# A nanobody against a putative phage DNA endonuclease

A phenylalanine on a loop marked the centre of the site on this phage protein, a putative DNA endonuclease. The starting nanobody gathered hydrophobic side chains around its ring.

Target sequence: MKFETWKKIEFINSPKIVGIPVGEYEISSHGNLRQVISDNIRKKVKINTTSDQRPRYGFTLDNGKRVMPFIHQLVAQAFIPNPEGLPNVKHIDGNKSNNYVGNLRWSK

Starting nanobody: EVQLVESGGGLVQPGRSLTLSCAASGFSSSNPLMGWYRQAPGKQRELVAAIKDDSIYLADSVKGRFTISRDNAKNSIYLQMNSLRPEDTALYYCAAWPGYSLIPYWGQGTQVTVSS

A model of the two together, with the target as the first chain:
Amino acid sequence: MKFETWKKIEFINSPKIVGIPVGEYEISSHGNLRQVISDNIRKKVKINTTSDQRPRYGFTLDNGKRVMPFIHQLVAQAFIPNPEGLPNVKHIDGNKSNNYVGNLRWSK
Amino acid sequence: EVQLVESGGGLVQPGRSLTLSCAASGFSSSNPLMGWYRQAPGKQRELVAAIKDDSIYLADSVKGRFTISRDNAKNSIYLQMNSLRPEDTALYYCAAWPGYSLIPYWGQGTQVTVSS
């Protein structure tokens, strides 16, 4: 049995940019994203799908810059240890819309 | 094995300064995101400052009073805390995020107490 778990996105952290998103967001172990409105209120967000069929979401950072990370990247960053510092995340089953944490791995 | 060793906490009077240090070892990736959190009694842990490459974050509550810096040769970060106030009293934790992970490694914490 796999329970969906949620973690706060403290940082956007990538090779290109690091920063704090404006607003408070949570990413789930199942590839879902929600905005925290208050202690007891969350609002599901609409996730964008690009032409390569990998879901993404646009964040504005506290320095004013905009970024659009992939959902699978956010899931792996929040839930899968990466002590080797590998840069990429791959889908184990090859289905780029299946962003369950068990279907993701860090990769060169 | 990743280790984070904090130092520099203590008891100081309001208006005074302290420097916290965090020495990191055991990272296989270079130049991880590193930072400082604090937790006051009865409050949630909050991000105070973070640093990676040229990027620096400081919480609004400490801007103008605290600075964060890194010494890559010593694999260490520092939190310079000036103009300390009683509300800065907390257990201060060093944190590090190797690679692009957002799962932190934590230090044990160092107590900062600002009181008359």

Nothing here was measured; every structure and every outcome was predicted. Residues are numbered sequentially along each chain, not by an antibody scheme.

That ring, target Phe11, lay against binder Leu33, Leu47, Ala50, Trp97 and Leu102. The binder's CDR2 loop faced the target stretch from Asn13 to Ile20, while CDR3 reached the helix carrying target Gln77. Each design was made from the best one so far, called the baseline, and compared with it. All edits were to the binder.

## 1. Y57H and Y100L

With Y57H and Y100L applied, predicted binding went up. In CDR2, Tyr57 had rested on target Ile20, whereas His57 met Gly19 and hydrogen-bonded to Asp62. In CDR3, Leu100 kept the tyrosine's contacts with target Asn13, Ser14, Pro15 and Gln77, losing Pro87. The new hydrogen bond may have helped, but neither edit was isolated. Both entered the baseline.

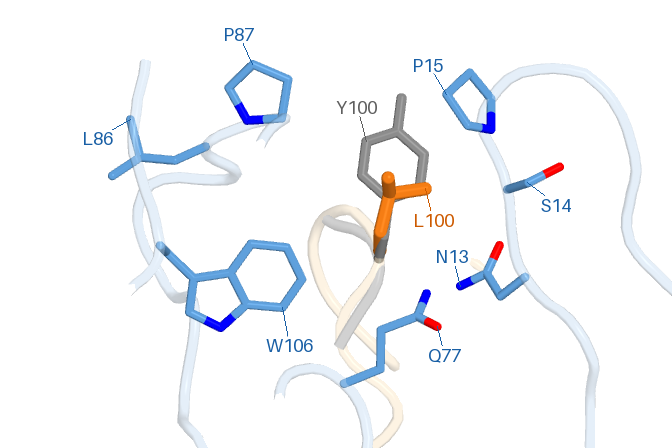
Y100L near target Asn13, Ser14 and Pro15, with the old side chain gray, the new one orange and target residues blue. The close-ups each come from a single predicted structure, whose polar contacts are dashed; a bond that most other predictions lack is treated as absent in the text.

## 2. H57R and L102V

Next came H57R with L102V, which greatly worsened predicted binding. His57 had bonded to target Asp62, and Leu102 in CDR3 had touched target Phe11, Asn13 and Gln77. The shorter valine might not have reached the ring, but the complex could not be modelled reliably enough to tell.

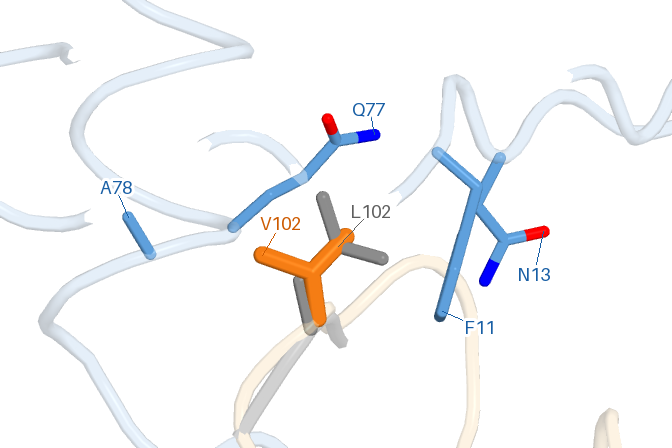
L102V beside target Phe11, Asn13, Gln77 and Ala78.

## 3. L100G, L102I and I103V

For computed binding, L100G, L102I and I103V were strongly detrimental. The original CDR3 residues had covered target Phe11, Asn13 to Pro15, and Gln77 to Pro81. Removing one side chain, reshaping another and shortening the third plausibly spoiled that fit, though no dependable placement emerged.

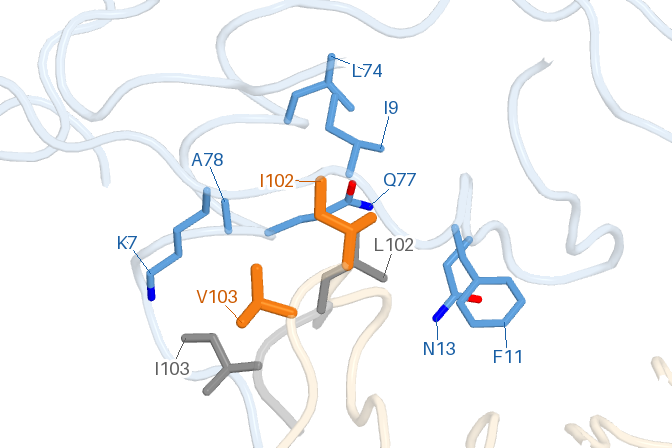
L102I and I103V among target Lys7, Ile9, Phe11, Gln77 and Ala78.

## 4. K52P and L100Y

K52P with L100Y was predicted to reduce affinity. In CDR2, proline kept the lysine's contact with target Val18 but could not donate its hydrogen bond to Asn13. The restored Tyr100 had the same partners as the leucine, making the missing bond a likely but unproven cause.

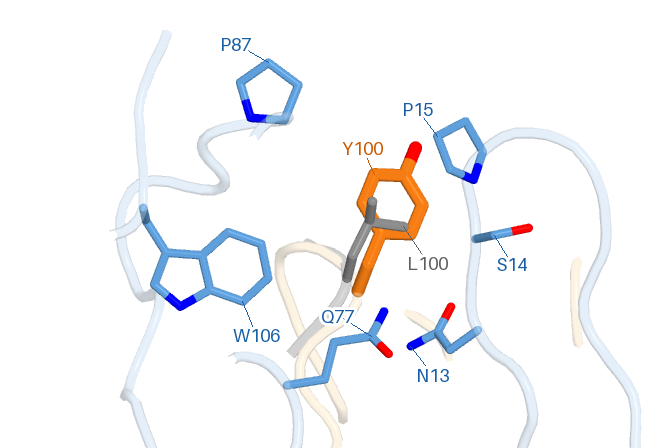
L100Y against target Asn13, Ser14, Pro15 and Gln77.

## 5. K52V, H57W and L100S

After K52V, H57W and L100S, binding was expected to fall far below the baseline. Val52 lost the bond to target Asn13, while Trp57 kept one to target Asp62. Ser100 left target Asn13 to Pro15 and Gln77 for Trp106. Two edits thus withdrew from the same stretch, which probably mattered.

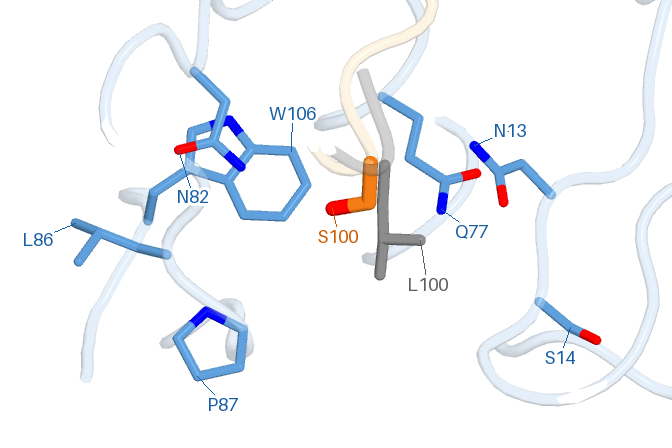
L100S with target Asn13, Ser14, Gln77 and Trp106.

## 6. S28V, K52Q and H57E

When S28V, K52Q and H57E were introduced, predicted binding dropped sharply. The old residues had hydrogen-bonded to the target's Pro83 backbone, Asn13 and Asp62, respectively. A glutamate near that aspartate could have been repelled, but the new binding geometry was too uncertain to say.

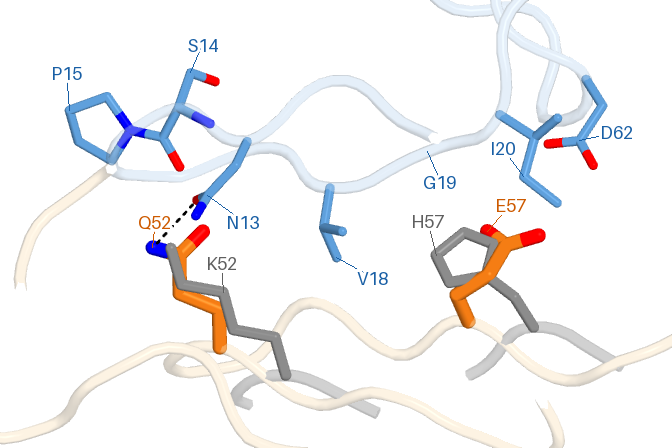
H57E and K52Q near target Asn13, Val18, Gly19 and Asp62.

## 7. L33H, H57K and W97L

The combination of L33H, H57K and W97L made modelled binding much worse. Leu33 in CDR1 and Trp97 in CDR3 had both flanked target Phe11, and His57 had engaged target Asp62. A more polar, less complete enclosure may have suited the ring poorly; there was no trustworthy structure to check.

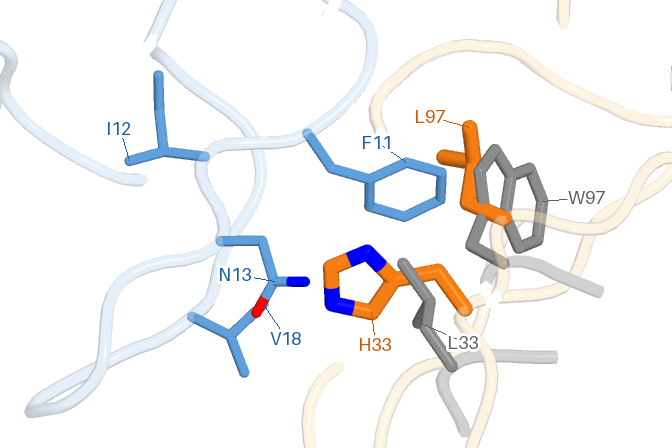
L33H and W97L around target Phe11, Asn13 and Val18.

## 8. K52R, L102V and I103E

As far as predicted binding went, K52R, L102V and I103E were very damaging. Arg52 added hydrogen bonds to the target backbone at Ser14 and Pro15. However, Val102 lost target Phe11 and Asn13, and Glu103 traded packing along target Ala78 to Pro81 for a salt bridge with Lys7. The new polar contacts apparently could not repay the lost hydrophobic burial.

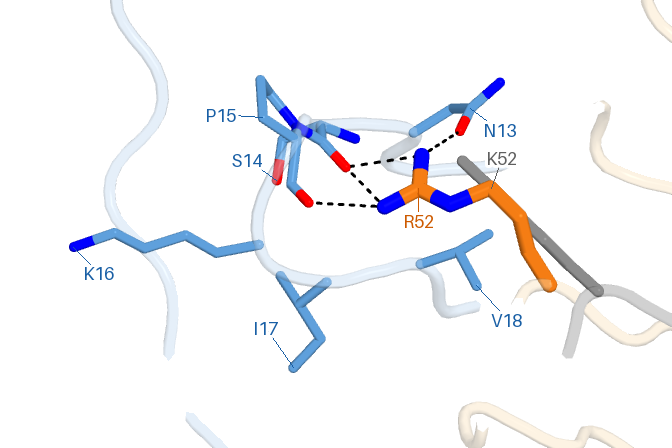
K52R alongside target Asn13, Ser14, Pro15 and Val18.

## 9. S55L and W97Y

S55L with W97Y was computed to be roughly affinity-neutral, so the baseline stood. In CDR2, Leu55 settled against target Val18, which the serine had only grazed, while His57 lost its bond to target Asp62. Tyr97 stayed on target Phe11, suggesting that another aromatic could serve there, although opposing effects may have cancelled.

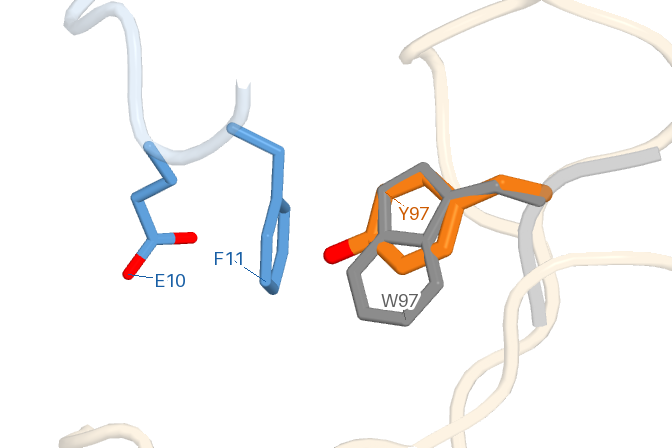
W97Y next to target Glu10 and Phe11.

## 10. L100F, S101V and Y105F

With L100F, S101V and Y105F, expected binding decreased greatly from the baseline. Within CDR3, Phe100 retained the leucine's partners, Val101 gained packing with target Asn82 and Trp106, and Phe105 reached target Pro83. Binder Ser28 lost its bond to that proline's backbone, but the contacts did not explain so large a decline.

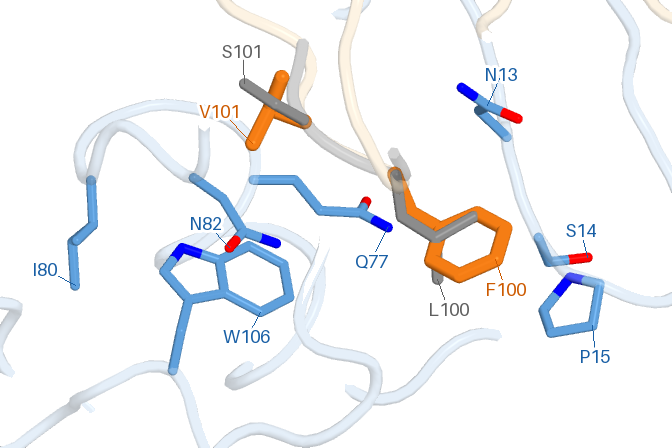
L100F and S101V near target Asn13, Pro15, Asn82 and Trp106.

## 11. K52R, S55Y and G99H

With K52R, S55Y and G99H applied, predicted binding rose. Arg52 kept the bond to target Asn13 and added the Ser14 and Pro15 backbone, as suits a guanidinium group with several hydrogen-bond donors. Tyr55 reached well beyond the serine, covering target Val18 and Gly19 and bonding to Asp62 in place of binder His57. His99 supplied a side chain against target Ser14 and Pro15.

The backbones of binder Pro98 and Leu100 also gained bonds to target Asn13, while Leu100 gave up its bond to target Gln77. No single edit could be credited, and all three entered the baseline.

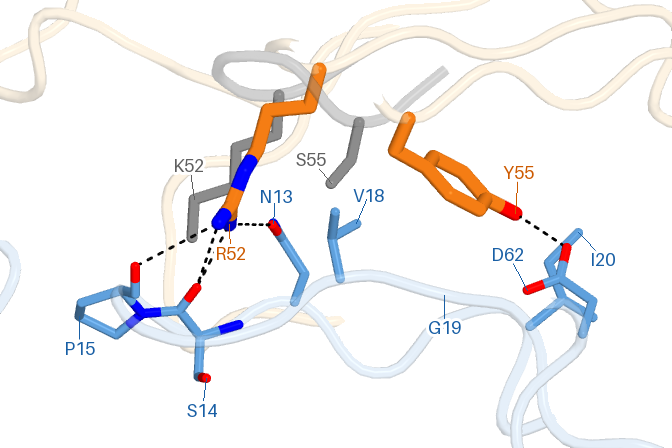
K52R and S55Y with target Asn13, Ser14, Pro15, Val18 and Asp62.

## 12. R52D, L100F and S101H

Then came R52D, L100F and S101H, which severely weakened predicted binding. The short, acidic Asp52 lost all of the arginine's bonds to target Asn13, Ser14 and Pro15; a carboxylate cannot donate to backbone carbonyls. Phe100 lost target Gln77 and Trp106. A new bond from His101 to the target's Asn82 backbone seemed insufficient compensation.

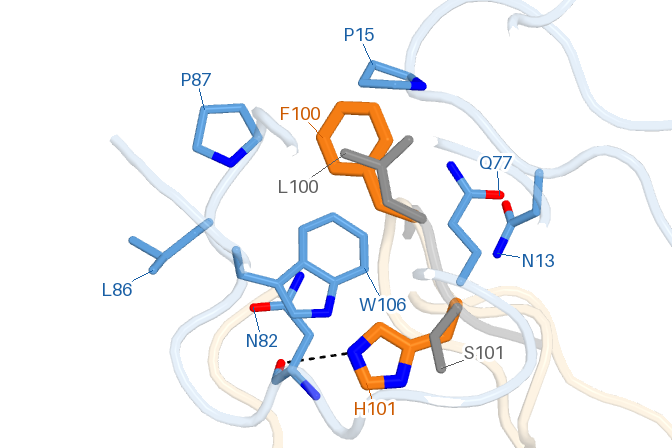
L100F and S101H beside target Asn13, Pro15, Asn82 and Pro87.

## 13. L102P, I103L and Y105W

For modelled binding, L102P, I103L and Y105W were highly detrimental. Pro102, lacking an amide hydrogen, lost the backbone bond to target Gln77, along with packing against Ile9 and Phe11. Leu103 kept only Ala78 of the isoleucine's target partners, and Trp105 found no lasting contact. His99 also shifted off target Ser14 and Pro15, suggesting a wider disturbance of CDR3.

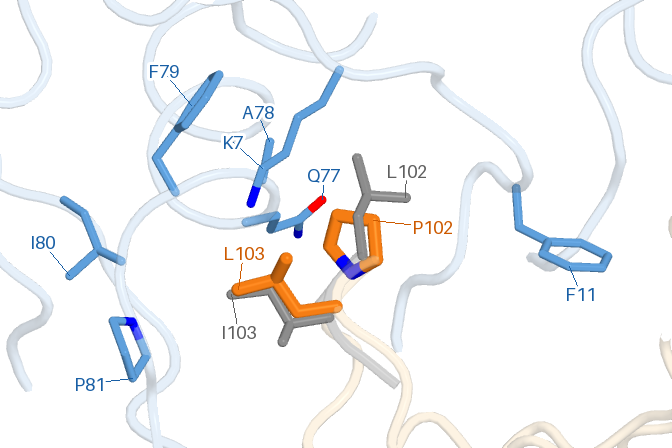
L102P and I103L by target Phe11 and Gln77 to Pro81.

## 14. R52P and Y55I

R52P with Y55I was predicted to cut affinity steeply. Pro52 still touched target Val18 but made none of the arginine's hydrogen bonds. Ile55 met target Asn63 instead of Val18, Gly19 and Asp62. Both edits removed donors from CDR2, and fresh backbone bonds from CDR3 apparently did not replace them.

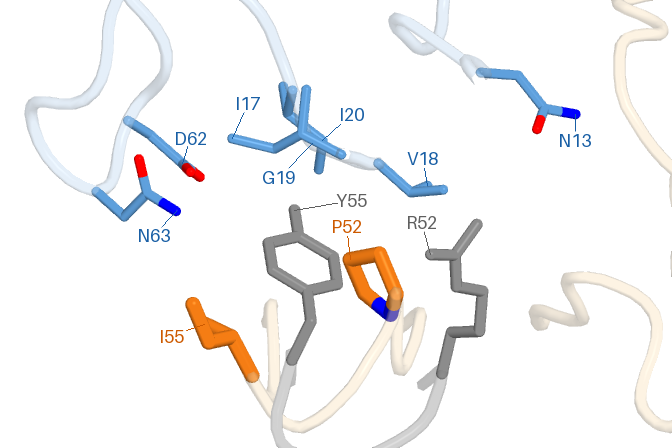
R52P and Y55I near target Asn13, Val18, Asp62 and Asn63.

## 15. L33H and W97M

After L33H and W97M, binding was expected to fall below the baseline. Both new side chains still touched target Phe11. His33, however, lost target Asn13 and Val18, and Met97 lacked the tryptophan's backbone bond to target Asn13. Merely touching the ring was probably not enough to preserve the fit.

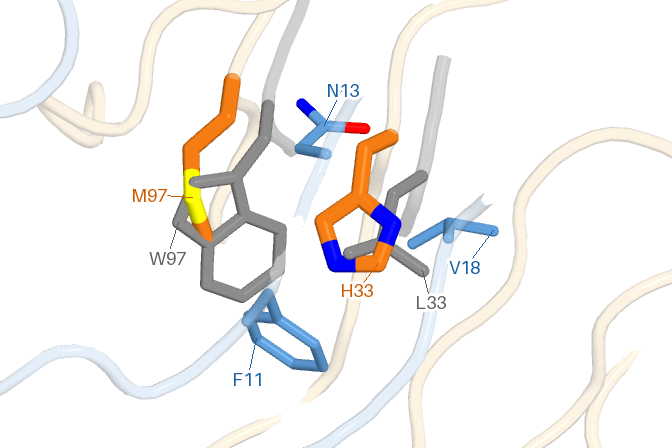
L33H and W97M around target Phe11, Asn13 and Val18.

## 16. L33V and R52G

When L33V and R52G were made, predicted binding went far down. Val33 retained target Val18 but fell short of Phe11 and Asn13, and Gly52 kept none of the arginine's contacts. Framework Leu47 also came away from target Glu10 and Phe11, so the loosening appeared to spread beyond the shortened side chains.

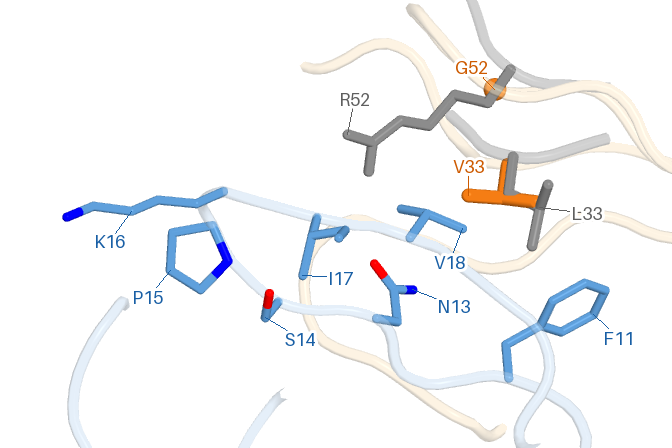
L33V and R52G with target Phe11, Asn13, Pro15 and Val18.

## 17. H99V, L100Q and S101L

Together, H99V, L100Q and S101L worsened computed binding. Val99 kept the histidine's partners, and Leu101 gained target Asn82 and Trp106. Gln100 held the backbone bond to target Asn13 but packed only against Pro15, losing Ser14, Gln77, Pro87 and Trp106. The polar amide may have filled this space less well than leucine.

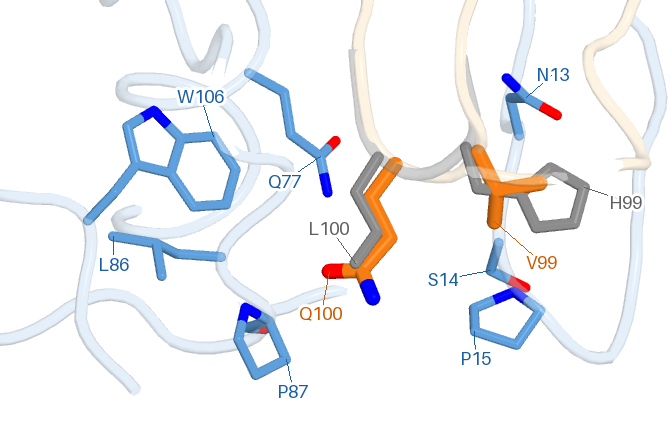
L100Q and H99V among target Ser14, Pro15, Gln77, Pro87 and Trp106.

## The final design and what the target wanted

Design 11 was the best overall, carrying K52R, S55Y, Y57H, G99H and Y100L. It was predicted to bind far better than the starting nanobody, with a confidently modelled interface.

Final sequence: EVQLVESGGGLVQPGRSLTLSCAASGFSSSNPLMGWYRQAPGKQRELVAAIRDDYIHLADSVKGRFTISRDNAKNSIYLQMNSLRPEDTALYYCAAWPHLSLIPYWGQGTQVTVSS

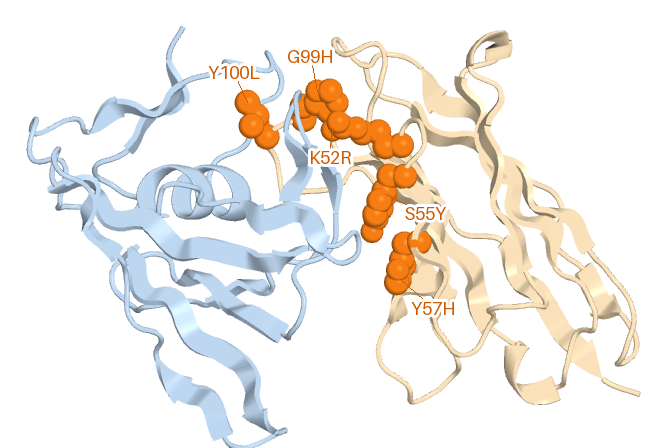
The whole final complex, with the target pale blue, the binder pale orange and the side chains changed from the start as orange spheres.

The predictions favored a hydrophobic enclosure for target Phe11, built from binder Leu33, Leu47, Ala50, Leu102 and an aromatic at position 97, with framework Tyr37 bonding to target Glu10 alongside. In CDR3 they favored leucine at 100 against target Pro15 and its surroundings, leucine at 102 with its backbone bonded to target Gln77, and isoleucine at 103 along target Ala78 to Pro81.

The target's Asn13 to Pro15 stretch appeared to want hydrogen-bond partners, supplied by binder Arg52 and the CDR3 backbone, with His99 packed nearby. Binder Tyr55 offered both a ring for target Val18 and a hydroxyl for Asp62, leaving binder His57 against target Ile20.

Because edits always came in groups, these preferences remained inferences. The predictions disfavored designs that stripped the long, basic donor from position 52, shortened Leu33 or Leu100 or made them polar, or replaced Leu102 and Ile103, even with close relatives. Extra contacts from binder positions 101 and 105 never rescued a design.